# Covering a Strand Edge on a FAS1-like Dehydratase Domain Protein

The surface at stake is an exposed target strand bordered by helices and loops. It offers backbone for pairing, small residues that leave little relief, greasy patches on either side, and a few arginines that invite acidic partners. It belongs to a FAS1-like dehydratase domain-containing protein from Actinomycetes, and the binder laid over it is a minibinder of 68 residues.

Every structure and every verdict below comes from computation; no experiment stands behind any of them.

Target sequence: MSIVDDEVLAMVGVKGSLRVAPLPLDASTLRRFVHGVMEGNPVHWDEASAQASRYGQVVAPPLWPSHAFVRPSGAHADPLEQLNVDADWDGAAGELFGQLPPVPISLGRLLNGGTSAEFYQLPTIGDVISAQSEYVEIVEREGRTGPMVIVRVLTVYKNQHDHLLSHVTNSLIYR

Starting binder sequence: GPRVEIFQFRPSPNVVLVLVYVTLDDDDPDDFVSVQPVMFAPDEEFEVEVEVTRLGDDVFRVDVEISF

In the starting model, the binder's strand 5 runs along the target strand. Binder residues Phe60, Val62, Val64 and Ile66 pair backbone to backbone with target Phe119, Ala117, Thr115 and Gly113. Around this core, binder Asp28, Asp31 and Asp58 form salt bridges with target Arg54, binder Glu44 does the same with target Arg175, and binder Phe68 rests against target Leu111 and Ile173. This design is the first incumbent. Each variant is compared with the incumbent of its moment, and only a variant that beats it is carried forward.

## Phe40Asn

Binder Phe40 sits on strand 3 and has no steady contact with the target. What happens when this large aromatic becomes a small, polar asparagine?

Result: the mutation is computed to be strongly unfavorable, and the incumbent stays. The model no longer places the variant on the target with any confidence, so there are no new contacts to read. Since Phe40 makes no steady contact to begin with, the interface does not explain the drop directly. One inference is that this position needs a hydrophobic side chain, which asparagine does not supply.

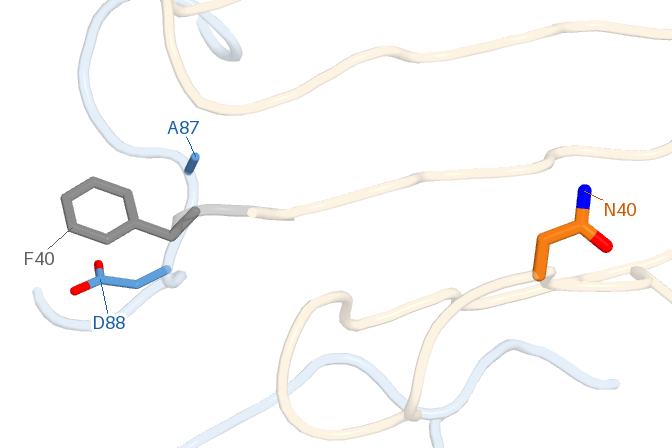
Close-up of Phe40Asn laid onto the earlier design's pose, with the old side chain in gray, the new one in orange and target residues Ala87 and Asp88 in blue. The close-ups each come from a single predicted structure, whose polar contacts are dashed; the text goes by what most predictions agree on, which may be fewer bonds.

## Ile66Tyr

Binder Ile66, on strand 5, lies against target Asn112, Gly113 and Gly114, and its backbone pairs with Gly113. Can a larger aromatic with a hydroxyl do more here?

Result: predicted affinity decreases. Tyr66 keeps every one of those contacts, but the pose shifts around it. Binder Phe9 now meets target Met38, Tyr21 bonds to the backbone of Met38, and Val35 reaches Leu63, while Phe68 loses Ile173. The likely problem is bulk: tyrosine gains no new partner of its own, and fitting it may cost more than the new contacts elsewhere return.

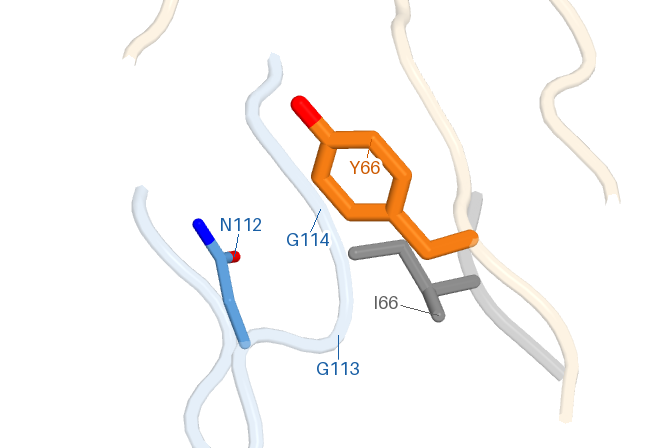
Close-up of Ile66Tyr with target residues Asn112, Gly113 and Gly114.

## Asp63Glu

Binder Asp63, also on strand 5, hydrogen-bonds to target Ser116. Does the acid still work with a slightly longer side chain?

Result: the mutation is computed to be neutral, and the incumbent remains. Glu63 rests against Ser116 in place of making the hydrogen bond. The charge is the same and the neighbor is the same, which may be why the prediction hardly moves.

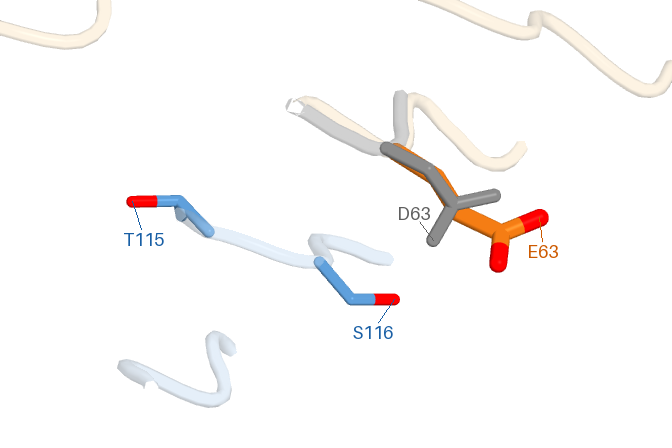
Close-up of Asp63Glu with target residues Thr115 and Ser116.

## Glu44Trp

Binder Glu44, in a loop, forms a salt bridge with target Arg175. Would a broad aromatic surface serve better than a negative charge?

Result: the variant is computed to be unfavorable. Trp44 covers more of the target, touching Arg109, Leu111 and Arg175, and the shifted pose adds contacts from binder Phe32, Ser34 and Val35. The salt bridge, however, is gone. A plausible reading is that next to an arginine, opposite charge is worth more than extra aromatic surface.

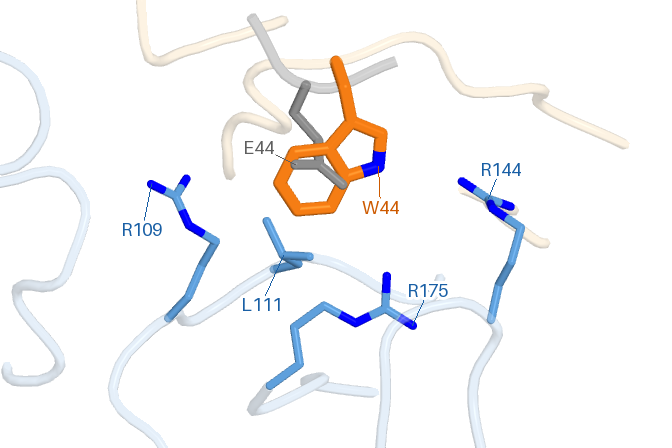
Close-up of Glu44Trp with target residues Arg109, Leu111, Arg144 and Arg175.

## Leu17Pro

Binder Leu17, on strand 2, lies against target Leu80 and Leu83. How much does the design depend on this greasy contact?

Result: predicted affinity holds level, so nothing is carried forward. Pro17 has no steady contact with the target, and binder Tyr21 also loses its hydrogen bond to the backbone of target Val37. In the shifted pose, binder Leu24 meets Arg54, and Phe32 gains both packing and a backbone hydrogen bond with Asn41. These gains may offset the losses, which would make the leucine contact dispensable in the model.

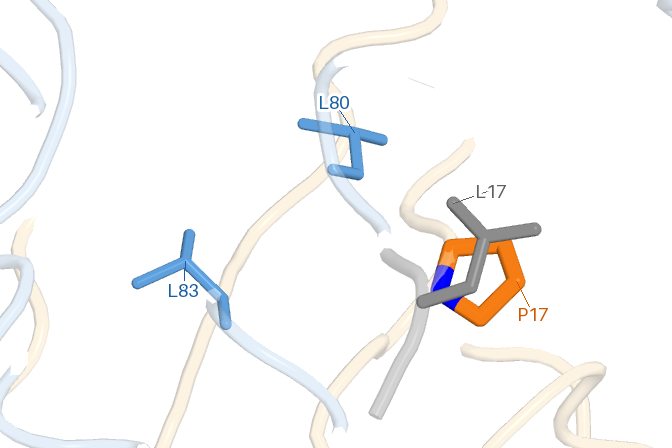
Close-up of Leu17Pro with target residues Leu80 and Leu83.

## Phe40Met

Back to strand 3 and binder Phe40, this time with a flexible, unbranched hydrophobic side chain. Does methionine suit the position?

Result: predicted affinity increases, and this variant becomes the incumbent. The contacts say little about why. Met40 only grazes target Arg109, and binder Ile66 even loses its touch on Asn112. Compared with the asparagine variant, the result fits a position that wants to stay hydrophobic without needing to be aromatic, though that is an inference.

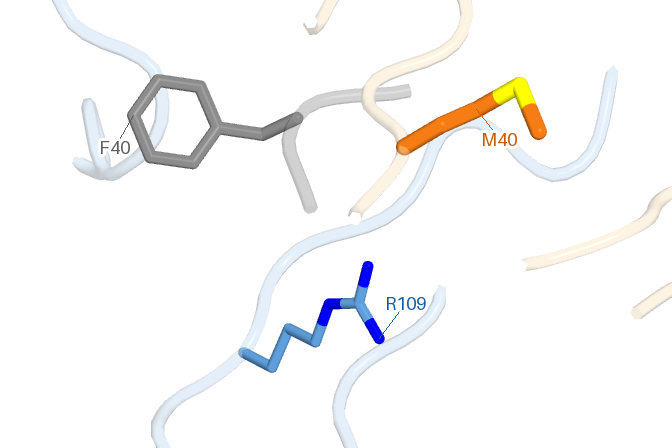
Close-up of Phe40Met, with the old binder laid onto the new pose, and target residue Arg109.

## Ile66Val

With Met40 in place, binder Ile66 still pairs with the backbone of target Gly113 and lies against Gly113 and Gly114. Is the smaller valine enough?

Result: the mutation is computed to be unfavorable. Val66 keeps the backbone pairing and its contact with Gly113 but no longer reaches Gly114. Tyrosine also lowers the prediction here, so isoleucine appears to be about the right size, with valine falling short and tyrosine overshooting.

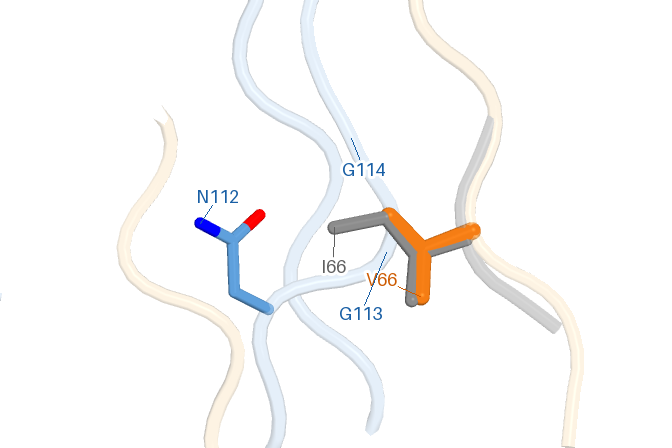
Close-up of Ile66Val with target residues Asn112, Gly113 and Gly114.

## Phe9Tyr

Binder Phe9, on strand 1, has no steady contact with the target. Does adding a single hydroxyl matter?

Result: predicted affinity decreases sharply. Tyr9 has no steady contact either, yet the pose moves. The salt bridge to target Arg54 passes from binder Asp28 to Asp31, Asp31 leaves the like-charged Glu39, Phe32 gains Asn41 as Pro29 loses it, and Ser34 bonds to Glu39. These exchanges look balanced, so the contacts do not account for so large a drop.

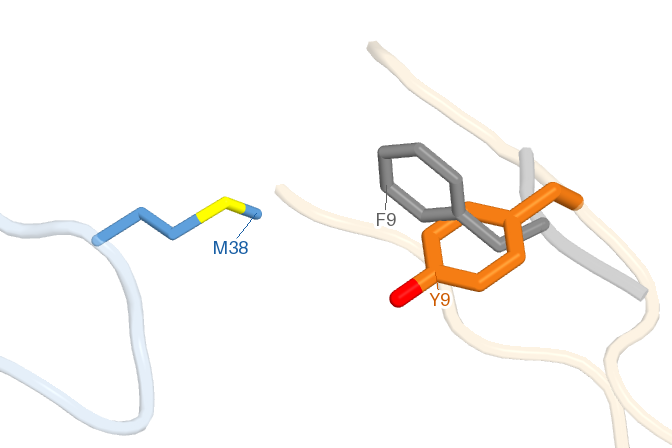
Close-up of Phe9Tyr with target residue Met38.

## Val35Ile

Binder Val35, on strand 3, lies against target Leu80. Does a slightly larger aliphatic side chain improve the grip?

Result: the variant is computed to be unfavorable. Ile35 turns from Leu80 to Leu63, another leucine, while binder Phe32 gives up Leu63 and picks up Asn41. Asp31 gains a salt bridge with Arg54 and Asp30 meets Ser53, but Pro29 loses Asn41. Perhaps the added bulk is hard to fit; the contact changes alone do not settle it.

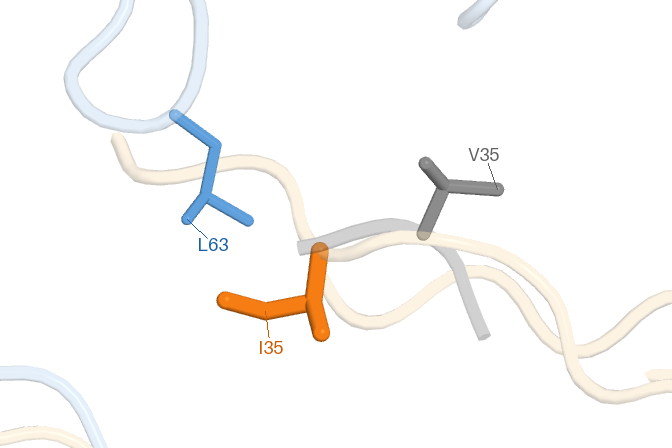
Close-up of Val35Ile, with the old binder laid onto the new pose, and target residue Leu63.

## Val64Phe

Binder Val64 pairs its backbone with target Thr115 in the middle of strand 5. Is there room for a large aromatic side chain?

Result: the mutation is computed to be strongly unfavorable. Phe64 keeps the backbone pairing and adds packing against Thr115, and Ile66 regains Asn112. Elsewhere, Pro29 loses Asn41 and Phe32 loses Leu63. The added contact evidently does not pay its way, and the size of phenylalanine is the likeliest reason.

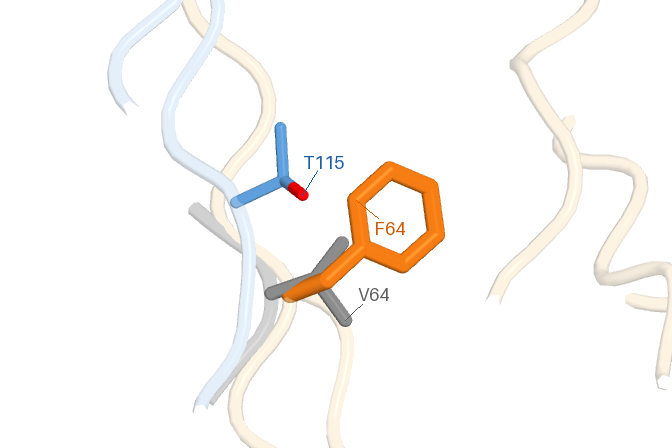
Close-up of Val64Phe with target residue Thr115.

## Phe32Pro

Binder Phe32, in a loop, lies against target Val37 and Leu63, and its backbone hydrogen-bonds to Glu39. Can compact proline replace it?

Result: predicted affinity decreases. Pro32 meets Asn41 and Leu122 instead, and all of the phenylalanine's contacts go. Binder Gln36 also loses its hydrogen bond to Asn112. New contacts, including a salt bridge from Asp31 to Arg54, do not make up the difference. The smaller side chain probably covers this greasy patch less well.

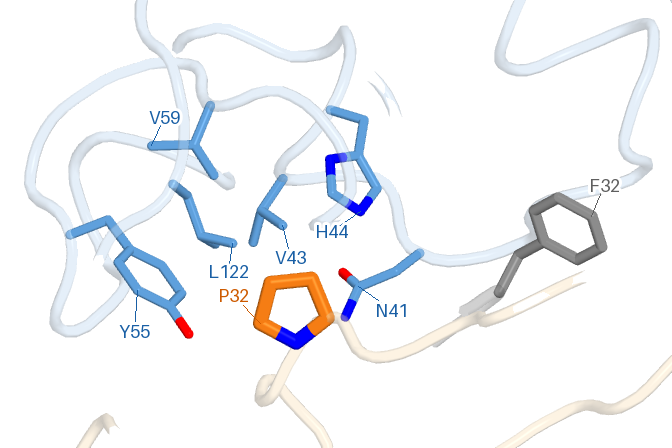
Close-up of Phe32Pro, with the old binder laid onto the new pose, and target residues Asn41, Val43, His44, Tyr55, Val59 and Leu122.

## Phe68Trp

Binder Phe68, near the end of the chain, rests on target Leu111 and Ile173, with a backbone hydrogen bond to Arg144. Does a larger aromatic hold on better?

Result: the variant is computed to be strongly unfavorable. Trp68 keeps Leu111 and gains a side-chain hydrogen bond to the backbone of Asn112, but loses Ile173 and the bond to Arg144. The pose shifts too, costing the salt bridge between binder Asp28 and Arg54. Tryptophan is probably too large to sit where phenylalanine does.

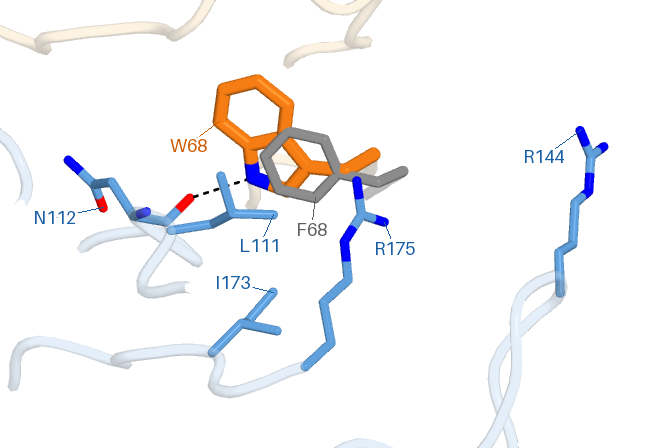
Close-up of Phe68Trp with target residues Leu111, Asn112, Arg144, Ile173 and Arg175.

## Pro37Phe

Binder Pro37, on strand 3, offers only a backbone hydrogen bond to target Asn112. What does a large aromatic side chain do in its place?

Result: predicted affinity increases, and Pro37Phe joins Phe40Met in the incumbent. The bond to Asn112 is lost, but Phe37 lies across Leu63, Thr115 and Ala117. Asp31 takes over from Asp28 at Arg54, Phe32 moves onto Arg54, and Val33 reaches His44. The new hydrophobic contact is the likely source of the gain, though the shifted pose may contribute.

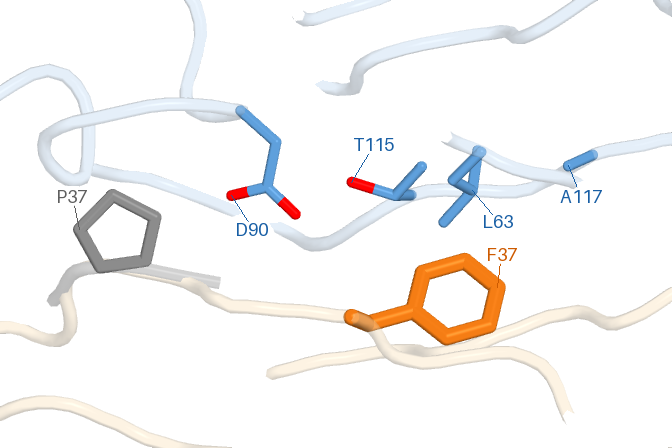
Close-up of Pro37Phe, with the old binder laid onto the new pose, and target residues Leu63, Asp90, Thr115 and Ala117.

## Leu55Phe

Binder Leu55, in a loop, lies against target Glu118. Does an aromatic ring change anything?

Result: the mutation is computed to make almost no difference. Phe55 touches Glu118 only lightly. Nearby, Asp57 meets Arg54 and Asp58 bonds to Tyr55, while Val33 loses both His44 and its backbone bond to Tyr55. Gains and losses seem to cancel.

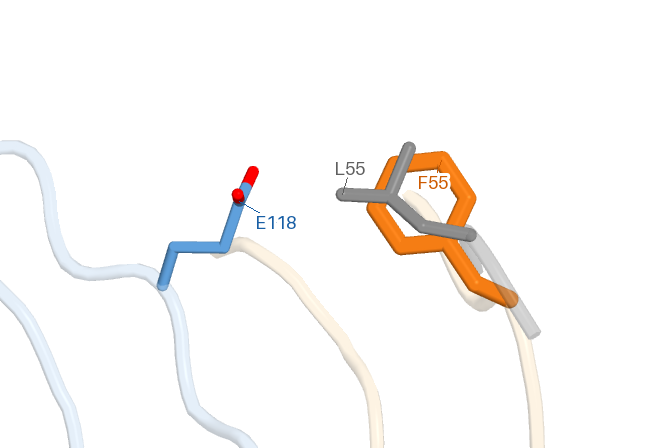
Close-up of Leu55Phe with target residue Glu118.

## Met39Leu

Binder Met39, on strand 3, makes only light contact with target Asn112, Gly114 and Thr115. Is leucine an equal substitute?

Result: predicted affinity is essentially unchanged, and the incumbent stands. Leu39 still brushes Asn112 and Thr115. Phe32 trades Arg54 for Asn41, and Tyr21 loses its bond to the backbone of Val37. Swapping one hydrophobic side chain for another at a lightly used position plausibly matters little.

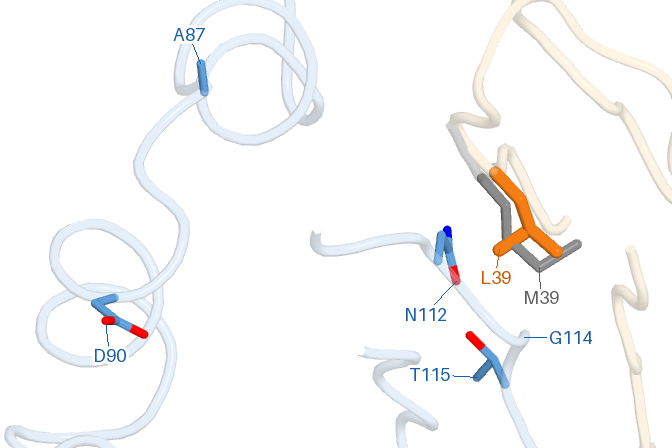
Close-up of Met39Leu with target residues Ala87, Asp90, Asn112, Gly114 and Thr115.

## The final design

The best design overall is the starting binder with Phe40Met + Pro37Phe. It is predicted to be far better than the start, with a confidently modelled interface.

Final binder sequence: GPRVEIFQFRPSPNVVLVLVYVTLDDDDPDDFVSVQFVMMAPDEEFEVEVEVTRLGDDVFRVDVEISF

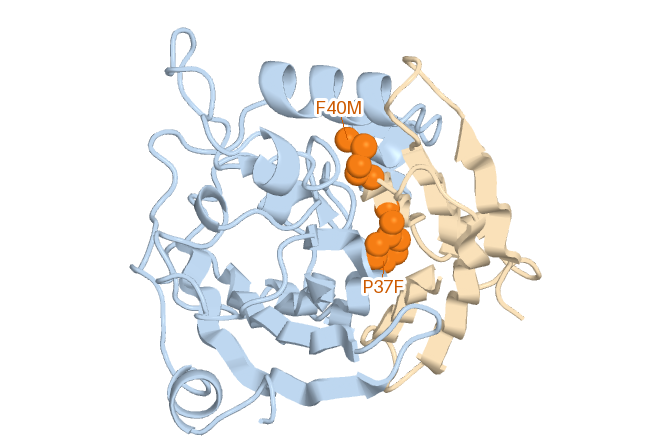
The whole final complex, with the target in pale blue, the binder in pale orange and the side chains that differ from the start as orange spheres.

## What this target wants from a binder

The predictions favor a binder strand that pairs with the target's exposed strand through residues 60, 62, 64 and 66. Pairing alone is not enough, because side-chain size matters along it: isoleucine outperforms both valine and tyrosine at 66, and valine outperforms phenylalanine at 64.

On strand 3, the predictions favor phenylalanine over proline at 37, where it covers target Leu63, Thr115 and Ala117. They favor methionine at 40 over phenylalanine, and asparagine there fares badly, so a flexible hydrophobic side chain looks safest even though its benefit is not visible in the contacts. Valine is preferred to isoleucine at 35.

At the edges, phenylalanine is favored over proline at 32 and over tryptophan at 68. An acid at 44 suits target Arg175 better than tryptophan does. Acids facing Arg54, at 31 and 58 in the final model, look sensible on charge, though neither is tested by mutation. Position 63 accepts either acid, and positions 17, 39 and 55 tolerate the changes tried.

What to avoid, on these predictions, is adding bulk in the hope that more contact means better binding: Trp44, Phe64 and Tyr66 all keep or gain contacts and still score as worse. Phe9 also deserves caution, since its change to tyrosine is costly for reasons the interface does not reveal.